# Shaping a helical minibinder against a bacterial acetyltransferase

The surface this binder covers is a mixed one: an exposed aromatic ring, several acidic side chains, and stretches of loop and strand with accessible backbone. It belongs to a bacterial protein annotated as an acetyltransferase, and the 90-residue binder meets it mainly with its second helix.

Target sequence: MKIHHIAIWTFQLEEMKEFYTRYFNGSSNEKYINPKKGFESYFLHFDEGTDLELMSRTDIQNTPIEENRLGLTHFAFAFDSQEAVLRQTERLRTAGYTIAGEPRTSGDGYFESVVLDPDGNRIECVFRA

Starting binder: QSESEREAREALEQVEKALRQAQQRLGNPIAVRQYLAQAAFIALYLLRASGLLEADRRVQQAFEQIKRASSKEEAAEIIRQALEVIEEQQ

Computed backbone of the complex, before any changes:
């Protein structure tokens, strides 16, 4: 059994789609629209692994993400090398995104950095040999 | 309908609330963008999809330009303009 997808509520639907497709090689389907309460969604597919669903609706509760909040903390994209993690981190920094964790080797042996997406979700860029 | 008018009024209150939250959070660019995006999404939904907001080029322009803000000063001005437009709808 695998995780098929995870879903994110957002009011920044187009910016979030652009972030994951441009910088993490996601492929988006056509936008799904249900006029009731203005529901809109994209399904993002990645070459391997779990899909990402981005959703917006008029009645979602806006509670900006704060560090150490109970619940989902992050998810990660795997890279093929330390060099790939470094290049991705600099690409995102140059594009103006927040680097919340500089590239380093963790105590459990991952080479990783942490970036924030447009909504402040923590995204790890990881490599493990 | 009376229910549709109630829903529109509640949604406009959420737009105003989101704009004021962005105004209070001008030192936090991520939070500002989230609240501005909320305000824009709801306002443009009311204008376009539901027919619950009067069609007004100024409303559309005010909420479409929100994503162009790139500085604290630009965000403050865009928020002020959007609040004026929403106040006129009430």

Every structure here is a prediction, and every statement about binding is inferred from those predictions rather than measured. Each candidate is made from the working design, the best so far, and compared with it.

## 1. What does Q34R do on the second helix?

Computed binding goes up. The binder's glutamine hydrogen-bonds to the backbone of target D119 and, through its own backbone, to N62. Arginine keeps these bonds, adds side-chain bonds to target N62 and the T63 backbone, and rests against I65. Its reach and multiple hydrogen-bond donors probably suit these loops. Q34R enters the working design.

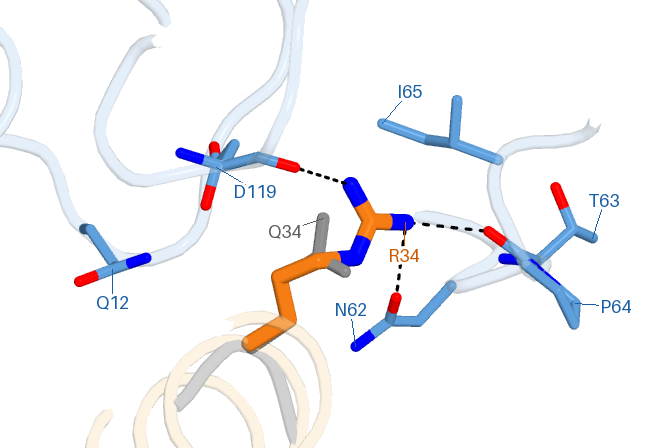
Q34R near target N62, T63, I65 and D119, with the old side chain in gray, the new one in orange and target residues in blue. Here and below, any dashes link polar atoms that lie close in one sampled model; some don't hold up in repeat predictions, and the text doesn't count them.

## 2. How does R33Q fare one position earlier?

Computed binding holds about level. Arginine only grazes target Q12. Glutamine sits more fully against it, but binder F41 loses touch with target G38. The working design keeps R33.

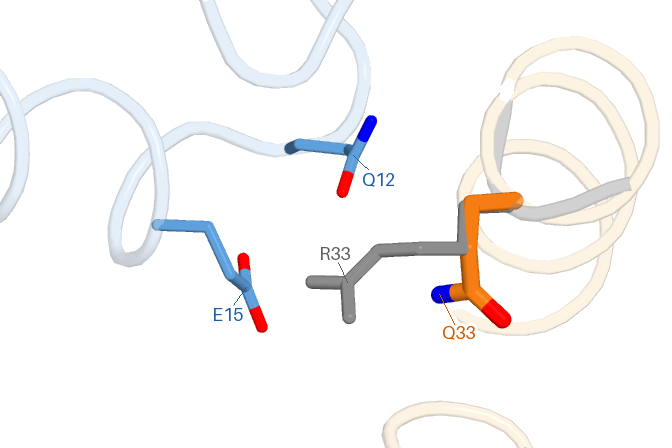
R33Q beside target Q12 and E15.

## 3. What comes of adding a hydroxyl with F41Y?

The edit sends computed binding up. Phenylalanine lies against target F11, G38, S56, R57 and T58. Tyrosine covers much the same ground and hydrogen-bonds to the G38 backbone, which plausibly anchors the ring. F41Y is carried forward.

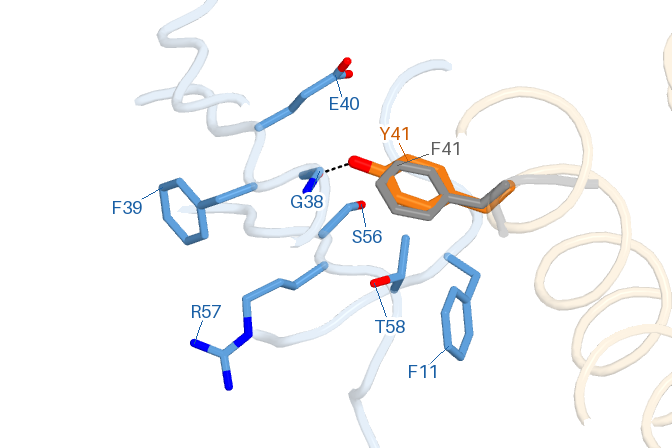
F41Y among target F11, G38, S56, R57 and T58.

## 4. What happens when R34E reverses a charge?

Computed binding goes down sharply. Glutamate loses all of arginine's side-chain hydrogen bonds and brings a negative charge close to target D119, where repulsion is likely. Binder I30 also parts from target L116. New contacts from binder A31 and R33 do not make up the loss, so R34 stays.

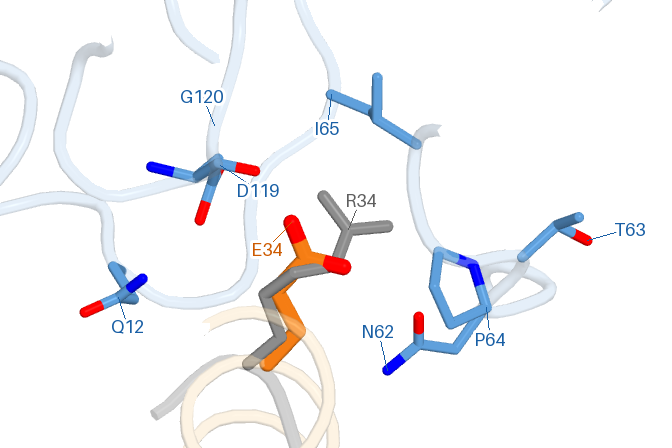
R34E near target N62, T63 and D119.

## 5. How does a polar ring behave in R34H?

Down goes computed binding, by a wide margin. Histidine still touches target I65 and bonds to the D119 backbone, but arginine's side-chain bonds to N62 and T63 are gone, as is binder I30's contact with target L116. The ring seems too short to bridge both loops as arginine does, and it is not kept.

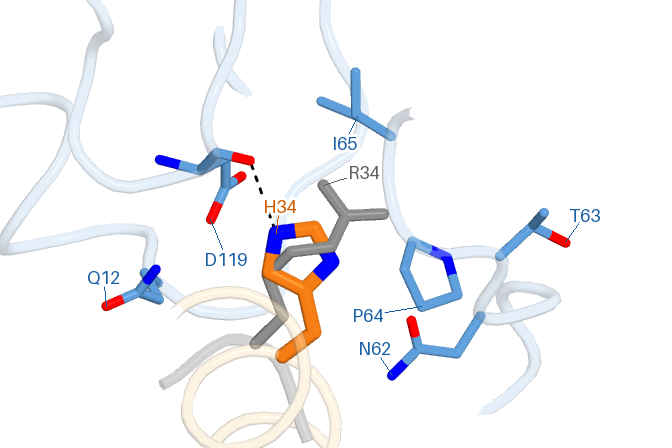
R34H near target N62, T63, I65 and D119.

## 6. What does the pair R33M+Y41F do?

Together they take computed binding down. Methionine, like arginine, only brushes target Q12. Phenylalanine keeps the ring contacts but cannot bond to the target's G38 backbone, and binder Q38 loses some contact with target N62. Since F41Y helped on its own in candidate 3, the missing hydroxyl is the likelier cause. Neither edit is kept.

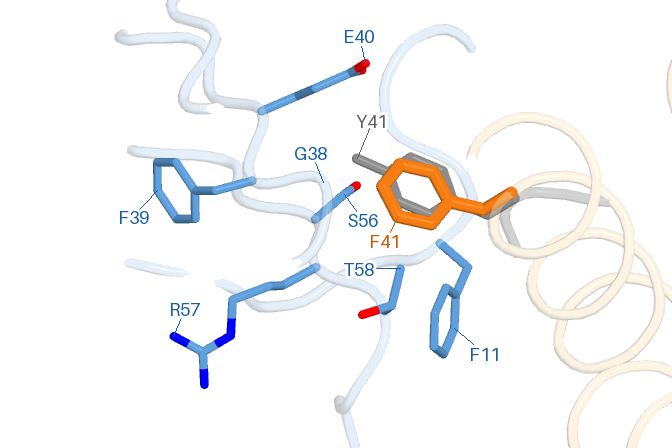
Y41F among target F11, G38, S56, R57 and T58.

## 7. What is the effect of a larger side chain in I42W?

Computed binding goes a long way down. Tryptophan touches target T58, just as isoleucine does, and finds no new partner. Meanwhile binder Q38, Y41 and Y45 lose contact with target N62, S56 and K37, respectively. The bulky ring may nudge the helix out of its seat. I42 remains.

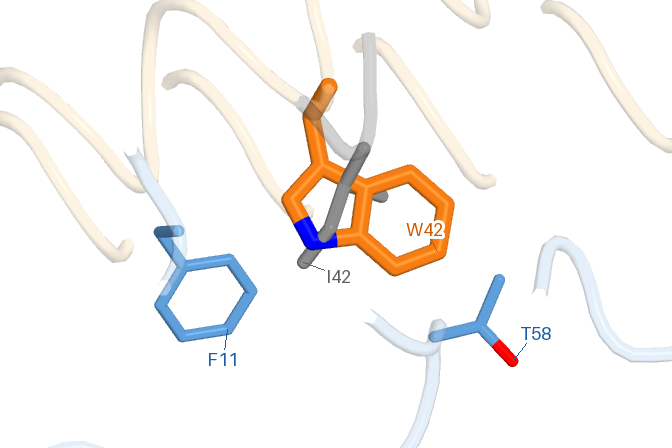
I42W beside target F11 and T58.

## 8. How does hydrophobic R34L compare?

It drives computed binding steeply down. Leucine leans on target D119 and retains the bond from its own backbone to N62, but its side chain cannot form any of arginine's hydrogen bonds. Binder I30 again leaves target L116. Nonpolar contact appears a poor substitute here, and the edit is dropped.

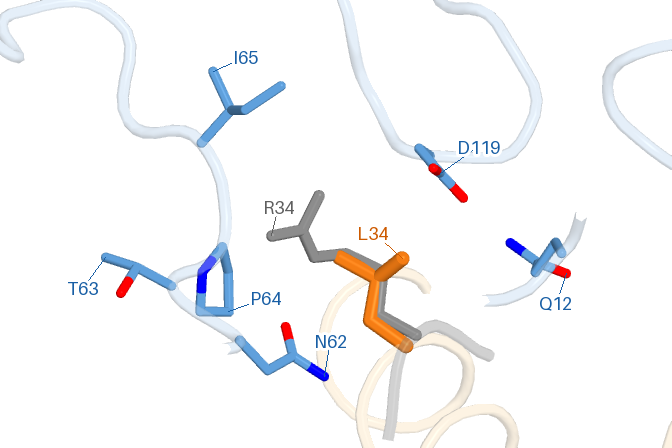
R34L near target N62, I65 and D119.

## 9. What follows from R33H+R34I?

Computed binding goes far down. The complex cannot be modelled reliably, so there are no new contacts to read. The other replacements of R34 make its loss the natural suspect, though the two edits are not separated. The working design keeps both arginines.

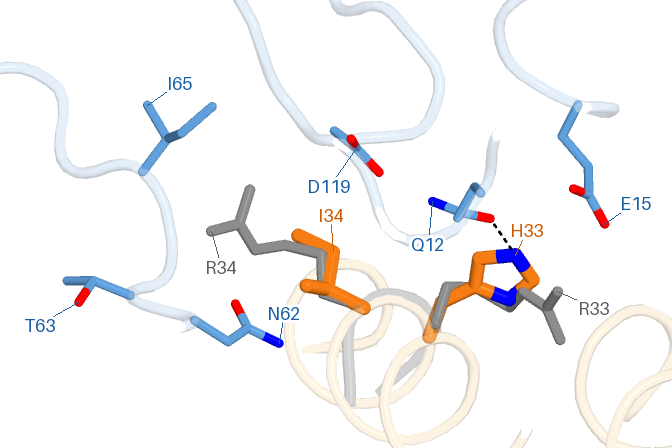
R34I and R33H with target Q12, N62, T63 and D119.

## 10. What changes with the smaller ring of Y41H?

With histidine, computed binding goes down. It preserves the hydrogen bond to the target's G38 backbone and the contacts with F11 and T58, but no longer lies against S56 and R57. This suggests that tyrosine's size matters along with its hydroxyl. Y41 stays.

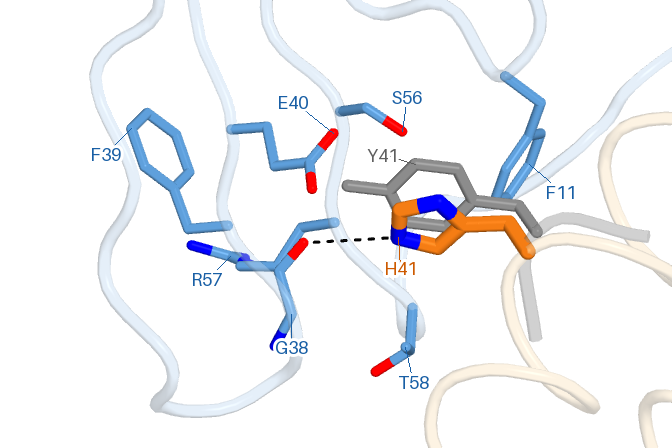
Y41H among target F11, G38, S56, R57 and T58.

## 11. Where does A37V+Y45L lead?

The pair pulls computed binding down heavily, and no trustworthy binding arrangement emerges. In the working design, binder A37 nestles against target F11 and Q12, while binder Y45 covers target K37, G38 and T58. Valine could crowd the first spot or leucine underfill the second, but the blame cannot be divided. Both edits are set aside.

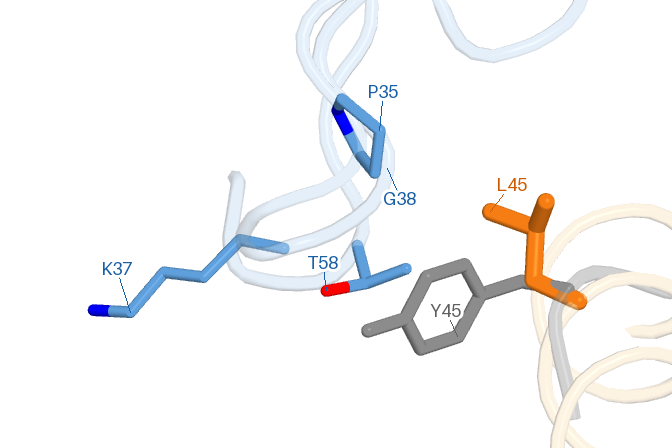
Y45L near target P35, K37, G38 and T58.

## 12. What about two valines, I30V+A37V?

Again computed binding goes down steeply. Binder I30 lies against target L116, D119 and G120, whereas the shorter valine misses L116 and only skims the others. Binder V37 keeps alanine's partners, and binder R33 gains a hydrogen bond to target Q12. The lost contact at position 30 may explain the drop, but A37V appears in both this candidate and the last and is never tested alone. Neither edit is adopted.

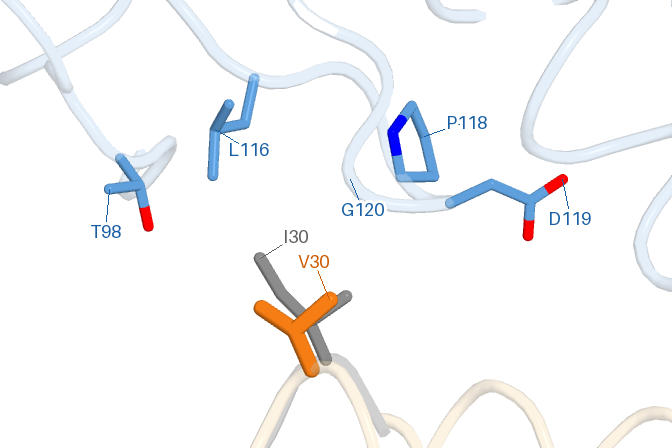
I30V near target L116, D119 and G120.

## 13. How does L44K+F63Y play out across two helices?

This pair moves computed binding up. Neither original residue has a lasting contact with the target. Binder K44 now forms a salt bridge with target E40, despite lying near the positive K31. On the third helix, binder Y63 hydrogen-bonds to target Q12 and E15.

Binder Y41 also gains contact with target G38 and E40, including a bond to the E40 backbone, while binder I42 and Y45 let go of target T58 and K37, respectively. The wider polar interface probably accounts for the gain, though neither edit can be credited alone. Both join the working design.

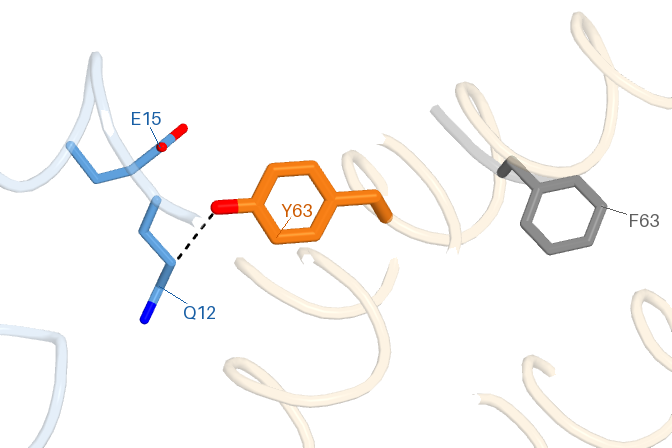
F63Y beside target Q12 and E15, with the old binder laid onto the new pose.

## 14. What does an acidic side chain do in Y41E?

Computed binding goes down severely. Tyrosine by now hydrogen-bonds to the backbone of target G38, E40 and S56. Glutamate loses those bonds, touches only F11 and T58, and puts its charge near target E40. Lost coverage and repulsion probably both contribute, and the edit is discarded.

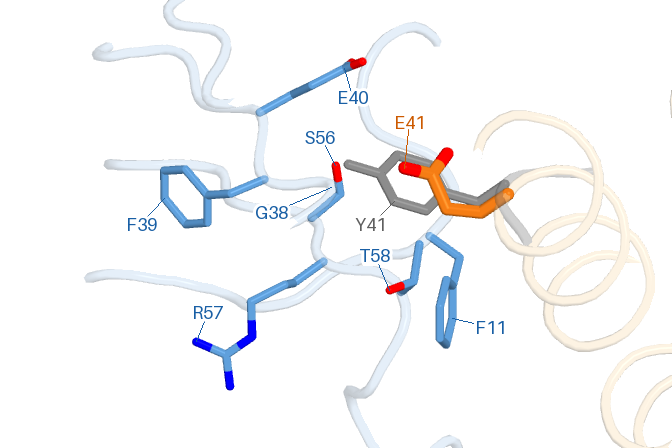
Y41E among target F11, G38, E40, S56 and T58.

## 15. How does aromatic R34Y turn out?

Computed binding goes down, though less than with the other replacements of R34. Tyrosine rests against target N62 and D119 and finds a hydrogen bond to the I65 backbone, but gives up arginine's bonds to N62, T63 and D119. A long side chain with a donor at its tip may compensate in part. R34 is retained.

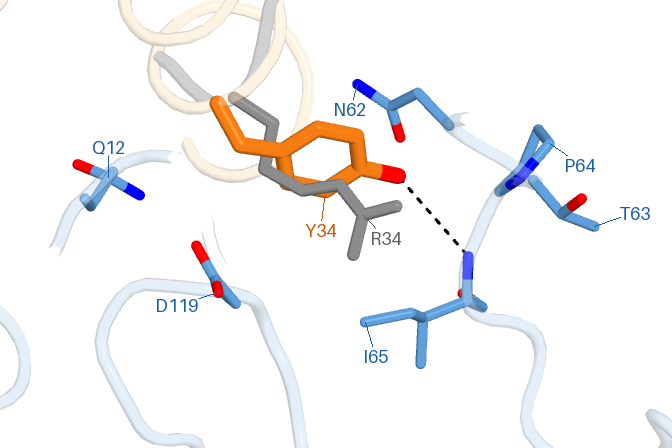
R34Y near target N62, T63, I65 and D119.

## 16. What does K67H do on the third helix?

Computed binding is essentially unchanged. Lysine forms a salt bridge with target E15, while histidine makes only glancing contact with Q12 and E15. The bridge seems to add little, perhaps because binder Y63 also engages E15. The working design keeps K67.

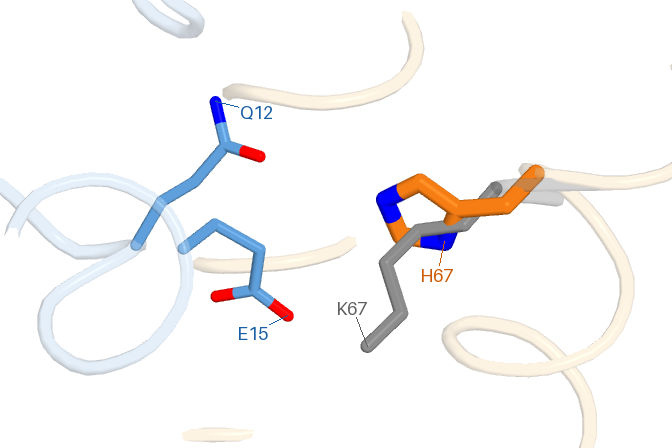
K67H beside target Q12 and E15.

## 17. What does a positive charge do in Y41R?

Arginine takes computed binding down. It makes a salt bridge with target E40, bonds to S56 and still touches F11, but gives up tyrosine's broad coverage and backbone bonds. Binder R34 also loses its bond to the target's D119 backbone. Charge pairing probably explains why arginine fares better than glutamate, yet Y41 stays.

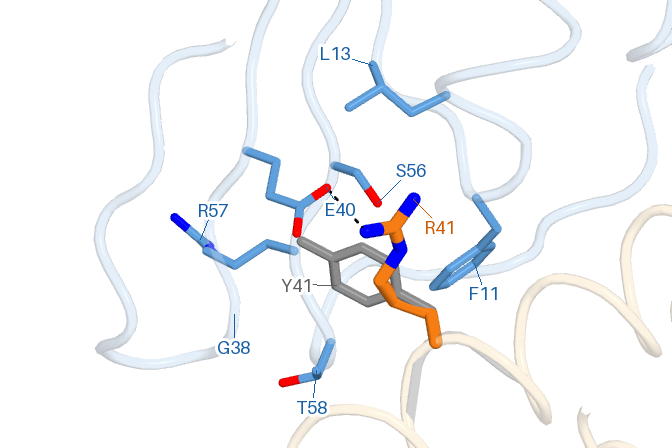
Y41R among target F11, E40, S56 and T58.

## What does this target want from a binder?

The best design overall carries Q34R+F41Y+L44K+F63Y. Its computed binding is far above that of the start, and its interface is predicted with confidence.

Final binder: QSESEREAREALEQVEKALRQAQQRLGNPIAVRRYLAQAAYIAKYLLRASGLLEADRRVQQAYEQIKRASSKEEAAEIIRQALEVIEEQQ

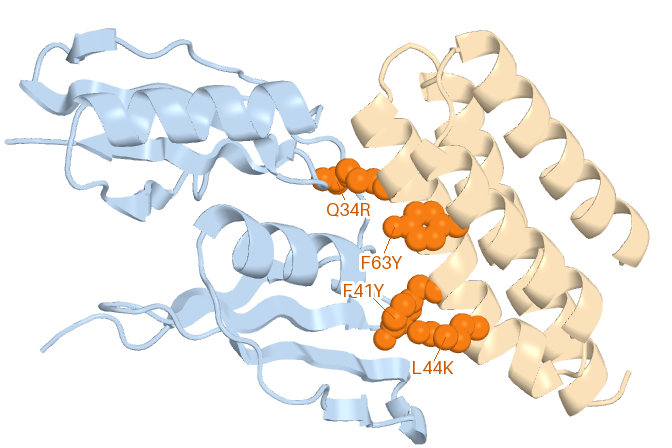
The final complex, with the target in pale blue, the binder in pale orange and side chains that differ from the start as orange spheres.

The predictions favor two anchors on the binder's second helix. Position 34 does best with arginine, long enough to donate hydrogen bonds across target N62, T63 and D119. Position 41 does best with tyrosine, whose ring covers target F11 and S56 to T58 while its hydroxyl reaches the backbone around G38 and E40.

The predictions also favor K44 and Y63 as a pair, facing target E40 and Q12/E15. Binder Y35 and Q38 hold target N62 but are never varied. Binder I30, A37 and Y45 are safest left alone, although the evidence comes only from paired edits. Positions 33 and 67 tolerate glutamine and histidine, respectively.

The predictions argue against acidic residues at either anchor, shorter or purely hydrophobic side chains at 34, a smaller or hydroxyl-free ring at 41, and tryptophan's bulk at 42.